Engineer: The target is a DUF86 domain-containing protein from Blastochloris.

Target sequence: MSGRTTVDFLTDARDHCLMLADRARDVAPAAFAVDEVRLQSAIYCVLVIGEAMNRVPKEVRTLVPEVAWEPAIAMRNRLVHAYWLADPEIVFRVAADDAPKLAGQLDRLILRLS

Starting nanobody, numbered sequentially: QVKLEESGGGLVQAGGSLRLSCAASERFWGYPTMAWFRQAPGAEREFVAVINWNGRRTYYADSVKGRFTISRDNAKVTVYLQMNNLKREDTAVYFCAVSLIGLLSGDPEEYDYWGQGTQVTVSS

Co-folded model of the target and the binder:
């Protein structure tokens, strides 16, 4: 039993965005693509982020509609059933570009709700 | 929910040109693969062109190579198809498609979102 709050879910998503960004830091895309452990860890982060964001009430999402709620949830839903088809370049782009942006957005939302 | 909206179709004479656009209602993560397919009356939906996240890798069906050019504008979340030297056999409904995680593919089963289609009719 977790007794999980909206801030808990947002914190999970934010923390995994930071971990995901770390997986792409200081590594070339080609090296990322062949590093099985790093890639699997990145995919895991995407799954956690999307699940945690899906648990956030829609009322809260409307406070920051510019956040990529649907894209993150959709990617998680796709990967659950087809992670072996994931293009490592797409995962790298999410880790390098989308994850850091989302982490900052979520951090600010957490502060507003705390 | 993400919506894809094609535009730019119409009636054009053989040898003419059209430019199709397809805009997404929301941005995607990772700049996913985008593609164009087409379907003539009574035929199967067929691959036309596909483009990767940064536009540097493109693939075309043999029937359109040298005549069609796919491009994208990631800031507008839009994919384009420039169609030159149109032929009567290019007459079809043209669909844009997005694959959230897939590699470059001509297989319609690999695509997650589809537009409603825009009619292209090439006369005489």
């Amino acid at each position: 039993m977790s007794g999980r709050t909206t801030v808990d879910f947002l914190t999970d998503a934010r923390d995994h965005c930071l971990m995901l960004a770390d997986r792409a830091r200081d590594v070339a895309p080609a090296a990322f693509a062949v590093d099985e452990v790093r890639l699997q860890s990145a995919i895991y982060c995407v799954l956690v982020i999307g699940e945690a964001m899906n648990r956030v009430p829609k009322e809260v999402r409307t406070l920051v509609p510019e956040v990529a709620w649907e894209p993150a949830i959709a990617m998680r839903n796709r990967l659950v059933h087809a992670y072996w088809l994931a293009d490592p370049e797409i995962v790298f782009r999410v880790a390098a570009d989308d994850a850091p942006k989302l982490a900052g957005q979520l951090d600010r939302l957490i502060l507003r709700l705390s | 929910q993400v919506k894809l909206e094609e535009s730019g179709g119409g009636l054009v004479q053989a040898g003419g040109s059209l430019r199709l656009s397809c805009a997404a209602s929301e941005r995607f993560w990772g700049y996913p693969t985008m593609a164009w397919f087409r379907q003539a009356p009574g035929a199967e939906r067929e691959f036309v062109a596909v483009i990767n996240w940064n536009g540097r890798r493109t693939y075309y069906a043999d029937s359109v190579k040298g005549r069609f050019t796919i491009s994208r504008d990631n800031a507008k979340v839009t994919v384009y198809l420039q169609m030159n030297n149109l032929k009567r056999e290019d007459t079809a409904v043209y669909f844009c498609a997005v694959s959230l995680i897939g590699l470059l593919s001509g297989d319609p089963e690999e695509y997650d979102y589809w537009g409603q289609g825009t009619q292209v009719t090439v006369s005489s």

All structures and binding outcomes here are computed rather than measured.

Determine whether predicted binding rises after the nanobody replacements Tyr31Ile and Arg56Glu.

Analyst: Yes, it rises, and both carry forward. In CDR1, Tyr31 grazes the target's Asp97, whereas isoleucine brushes its Ile90 and Arg93. Position 56 in CDR2 makes no lasting contact either way. The smaller hydrophobic side chain may fit better, but neither replacement is isolated.

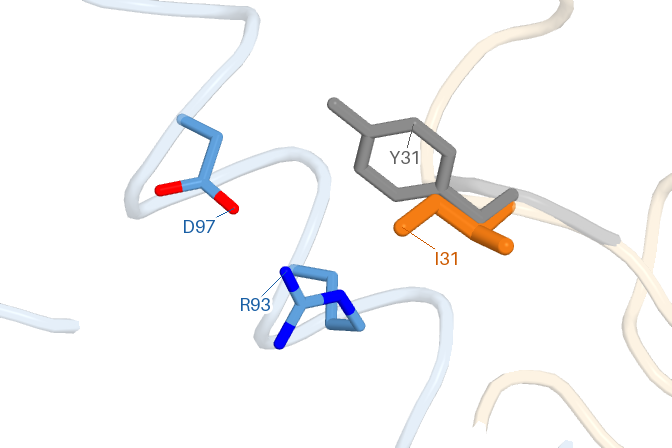
Tyr31Ile near target Arg93 and Asp97, with the old side chain gray, the new orange and target residues blue. Here and below, any dashes link polar atoms that lie close in one sampled model; the text counts only contacts that most of the models share.

Engineer: Gly30Glu with Gly102His would impair recognition of the target. True?

Analyst: True, predicted recognition suffers badly, and no reliable pose emerges. Gly30's backbone hydrogen-bonds to the target's Asp98, while Gly102 in CDR3 skims its Asp87 and Ile90. Either new side chain could crowd the interface.

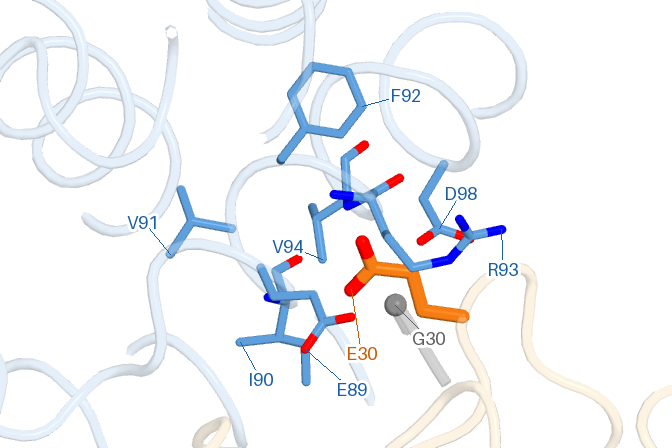
Gly30Glu overlaid on the earlier pose, near target Arg93, Val94 and Asp98.

Engineer: Estimate whether Leu100Trp with Ile101Asp improves, impairs or maintains binding.

Analyst: It likely impairs it severely, leaving the pose uncertain. In CDR3, Leu100 rests on the target's Ala74, and Ile101 on its Arg78, Leu79, Leu85 and Ala86. Tryptophan may be too bulky, and aspartate would put charge in a largely hydrophobic patch.

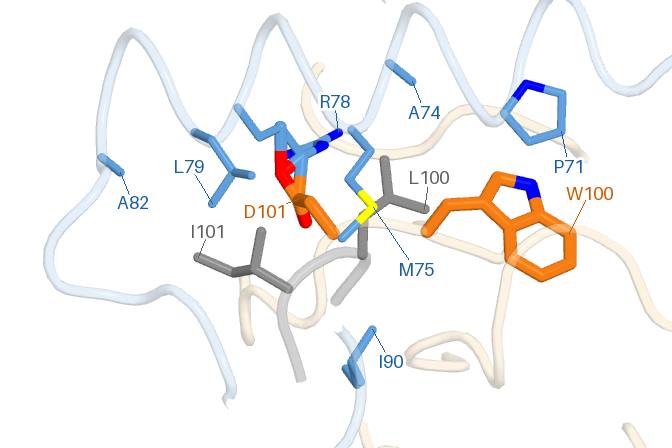
Leu100Trp and Ile101Asp near target Ala74, Arg78 and Leu79.

Engineer: Does predicted binding rise after Arg57Lys?

Analyst: Yes, and this becomes the best design so far. Arg57 in CDR2 grazes the target's Asp87; lysine keeps the charge but has no stable contact. The contacts don't explain the gain.

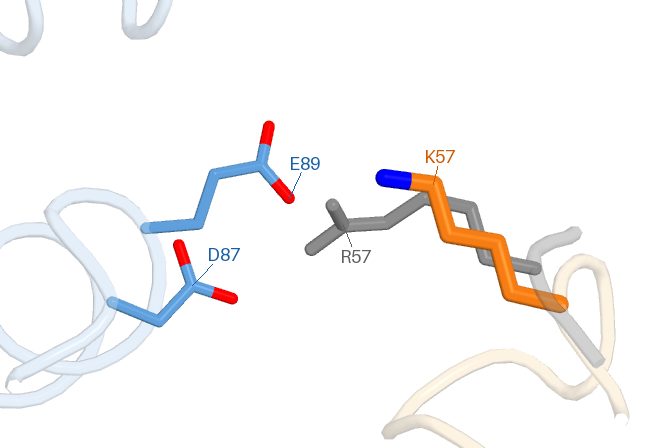
Arg57Lys near target Asp87 and Glu89.

Engineer: Would Leu100Met with Tyr113His impair recognition?

Analyst: Yes, sharply in the predictions, with no dependable pose. Leu100 lies against the target's Ala74, and Tyr113 in CDR3 hydrogen-bonds to its Glu70. Methionine is more flexible, and histidine may be too short for that bond; either could be responsible.

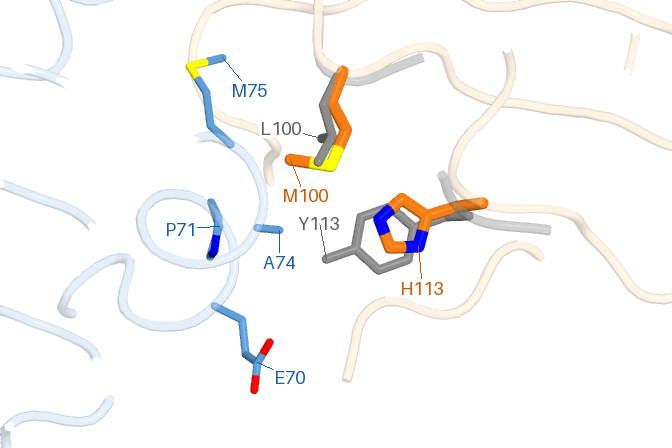
Leu100Met and Tyr113His near target Glu70 and Ala74.

Engineer: Estimate the effect of Gly30Pro with Leu100Lys.

Analyst: Binding likely drops steeply, and the pose is unresolved. In the best design so far, Gly30's backbone bonds to both Arg93 and Asp98 of the target. Proline cannot donate a backbone hydrogen bond, and lysine brings charge to the nonpolar contact with the target's Ala74.

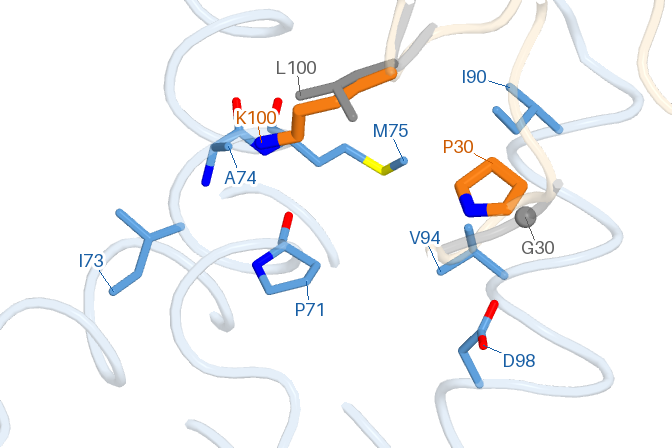
Gly30Pro and Leu100Lys overlaid on the earlier pose, near target Ala74 and Asp98.

Engineer: Determine whether binding rises after Gly30Ser and Asp112Asn.

Analyst: No, predicted binding falls a long way, without a trustworthy pose. Asp112 in CDR3 forms a salt bridge with the target's Arg78, which neutral asparagine cannot replicate. Even serine might also disturb the backbone bonds at position 30.

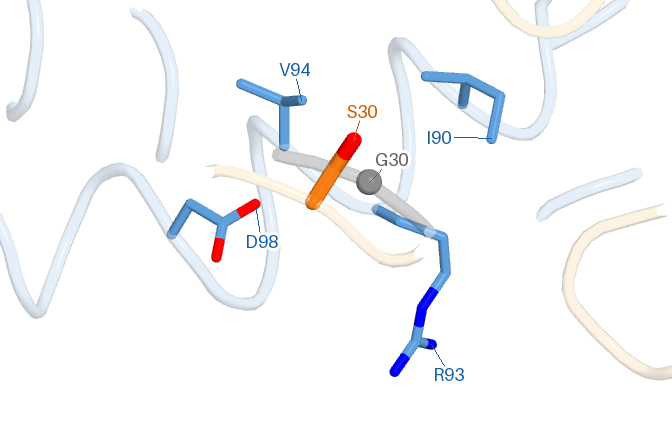
Gly30Ser near target Arg93, Val94 and Asp98.

Engineer: Gly30Tyr with Leu100Ser would impair recognition. True?

Analyst: True, the predicted loss is large. Tyr30 lies against the target's Ile90 and Val94 but lacks glycine's backbone bonds, and Ser100 only brushes the area around its Ala74. The nanobody's Trp29 gains contact with target Ile49, while Ile31 loses a backbone bond to target Arg93 and Asp112 stops packing against target Arg78. The new packing apparently cannot compensate.

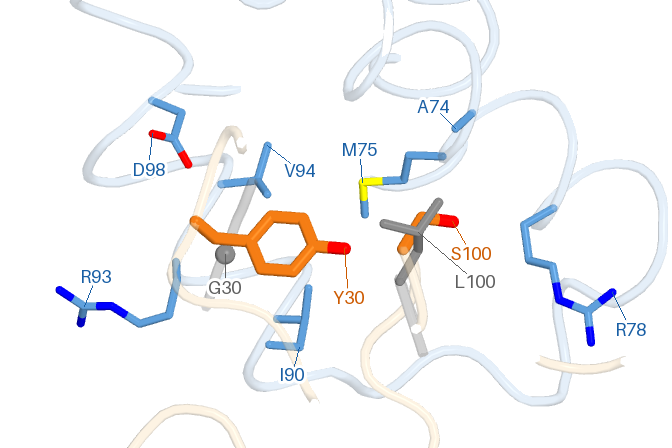
Gly30Tyr and Leu100Ser near target Ala74, Ile90 and Val94.

Engineer: Does Asn54Ser improve, impair or maintain binding?

Analyst: It likely impairs it. Neither residue at this CDR2 position holds a target contact, yet Gly30 and Ile31 lose their backbone bonds to the target's Arg93, with Ile31 packing against it instead. Asn54 may help position the neighboring loop.

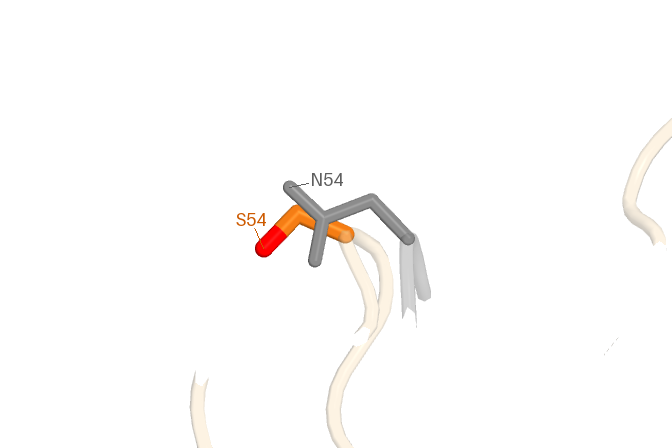
Asn54Ser, with no target residue close enough to draw.

Engineer: Determine whether binding rises after Ile101Gln.

Analyst: No, it is predicted to fall heavily, with no convincing pose. Ile101 fills the patch around the target's Leu79 and Leu85 and forms a backbone-to-backbone bond with its Asp87. Since this replacement comes alone, it suggests that the site needs a hydrophobic side chain.

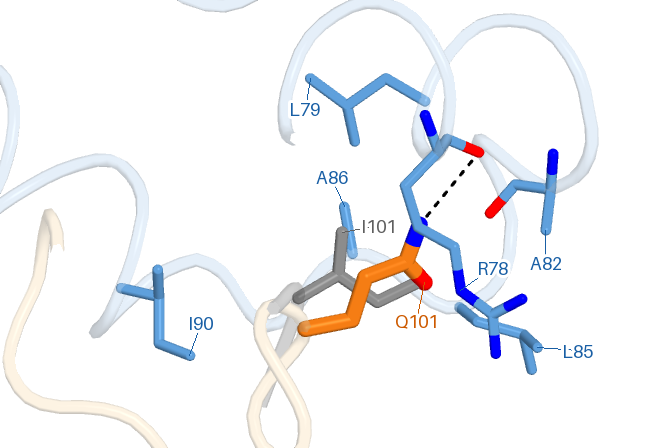
Ile101Gln near target Leu79, Leu85 and Ala86.

Engineer: Gly30Leu with Ile101Ser would impair recognition. True?

Analyst: True, modelled recognition is far poorer and the pose unclear. Leucine adds bulk where Gly30's backbone meets the target's Arg93 and Asp98, while small, polar serine would leave Ile101's patch underfilled.

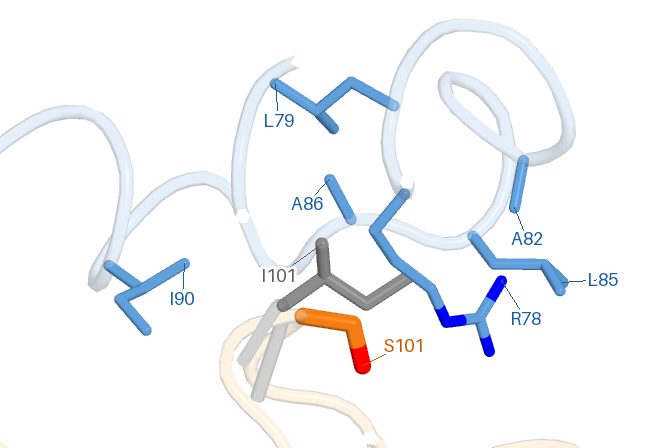
Ile101Ser overlaid on the earlier pose, near target Leu79 and Leu85.

Engineer: Estimate how Ile101Arg with Glu110Asp affects binding.

Analyst: It likely impairs it greatly. Arg101 keeps the backbone bond and some packing, but loses the target's Leu79 and puts positive charge beside its Arg78. Glu110 in CDR3 holds that arginine through a salt bridge and a backbone hydrogen bond; the shorter aspartate keeps neither. The nanobody's Leu103 also slips off target Leu85. Repulsion and lost reach may both contribute.

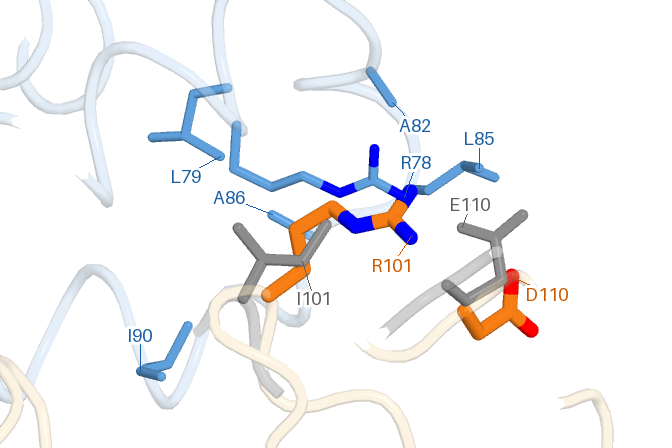
Ile101Arg and Glu110Asp near target Arg78, Leu79 and Leu85.

Engineer: Does binding rise after Thr58Ile?

Analyst: No, predicted binding stays about flat, so the replacement is not kept here. Neither side chain at this CDR2 position engages the target consistently.

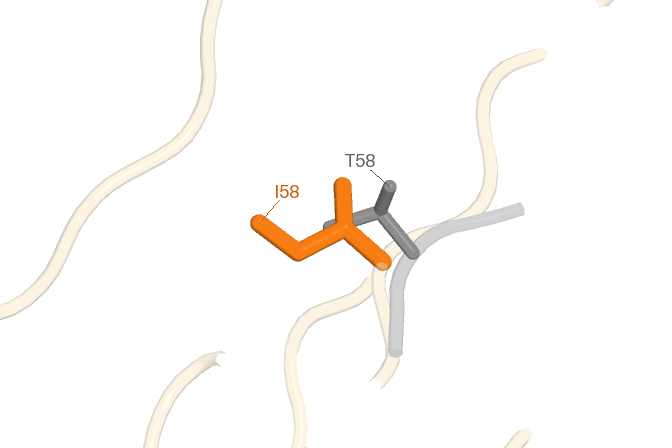
Thr58Ile, with no target residue within drawing range.

Engineer: Would Gly30Trp with Ile31Gln impair recognition?

Analyst: Yes, the predictions show a major loss and no settled pose. Both original residues bond to the target's Arg93 through their backbones, and Gly30 also to its Asp98. A large ring or the polar glutamine could displace this stretch of CDR1.

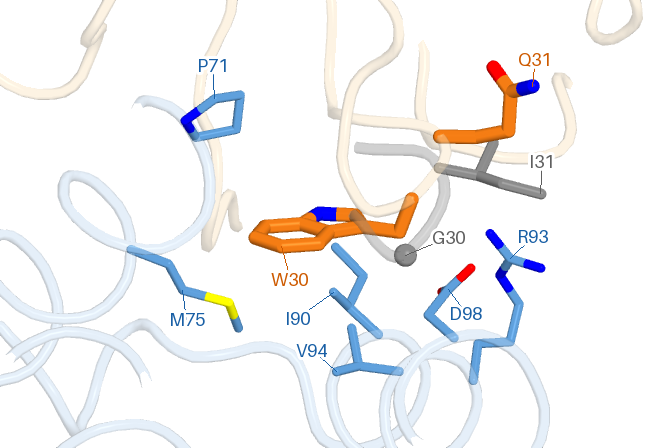
Gly30Trp and Ile31Gln near target Arg93, Val94 and Asp98.

Engineer: Estimate whether Glu109Ser improves, impairs or maintains binding.

Analyst: It likely maintains it, and the best design so far stands. This CDR3 position has no persistent target contact before or after, so its charge seems dispensable. Trp29 picks up the target's Ile49 without evident benefit.

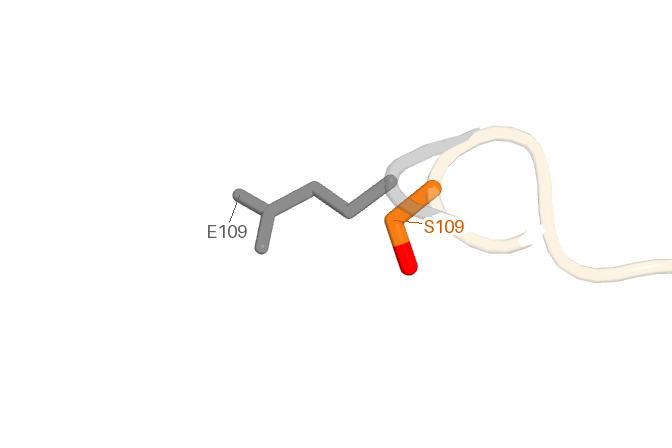
Glu109Ser, with no target residue near enough to show.

Engineer: Determine whether binding rises after Thr58Ile together with Ser99Asn.

Analyst: Yes, predicted binding rises, and both carry forward. Ile58 still makes no regular contact. In CDR3, Ser99 has none either, but the longer asparagine just reaches the target's Arg78. Since Thr58Ile alone changes little, the gain probably comes from Asn99 or the pairing, though so light a contact is a thin explanation.

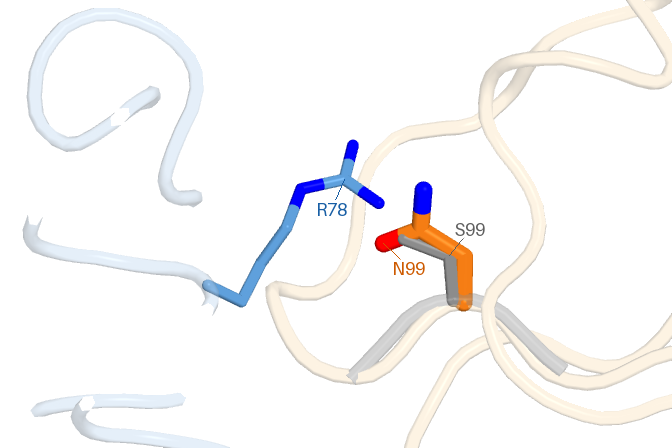
Ser99Asn near target Arg78.

Engineer: Leu103Phe with Asp112Trp would impair recognition. True?

Analyst: True, predicted recognition deteriorates greatly, with no credible pose. Leu103 in CDR3 sits against the target's Leu85, where phenylalanine may fit poorly, and tryptophan removes the charge that pairs Asp112 with the target's Arg78.

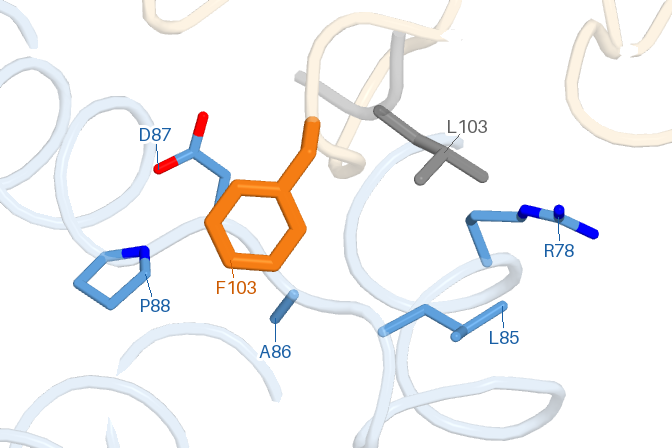
Leu103Phe near target Leu85, Ala86 and Asp87.

Engineer: Which design is best overall?

Analyst: The one carrying Tyr31Ile, Arg56Glu, Arg57Lys, Thr58Ile and Ser99Asn. It is predicted to bind far better than the start, with a confidently modelled interface.

Final sequence: QVKLEESGGGLVQAGGSLRLSCAASERFWGIPTMAWFRQAPGAEREFVAVINWNGEKIYYADSVKGRFTISRDNAKVTVYLQMNNLKREDTAVYFCAVNLIGLLSGDPEEYDYWGQGTQVTVSS

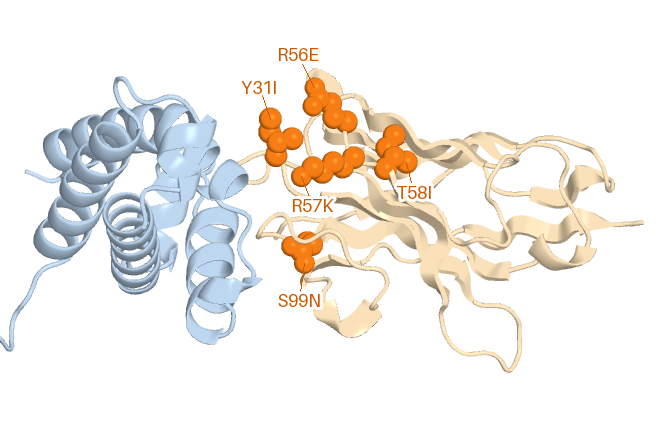
The final complex, with the target pale blue, the nanobody pale orange and side chains differing from the start as orange spheres.

Engineer: What does this target want from a binder?

Analyst: The predictions favor hydrophobic packing alongside backbone hydrogen bonds. In CDR1, Trp29 covers the target's Pro71, Ala72, Met75, Val94 and Leu102. Gly30 bonds to the target's Arg93 and Asp98, and Ile31 to that same arginine. In CDR2, Trp53 rests on target Arg93 and hydrogen-bonds to target Glu89, though neither tryptophan is ever replaced.

In CDR3, they favor aliphatic side chains: Leu100 on the target's Ala74, Ile101 in its Leu79 and Leu85 patch, and Leu103 on its Leu85. Acidic Glu110 and Asp112 pair with the target's Arg78, while Tyr113 and the nanobody's N-terminal backbone bond to its Glu70.

The clearest things to avoid are a polar residue at 101 and serine at 54. The predictions also disfavor any of the tried replacements for Gly30 or Leu100, shortening Glu110 and removing Asp112's charge, although those always come paired with another change. The predicted gains arise at the edges of the interface, with its central contacts preserved.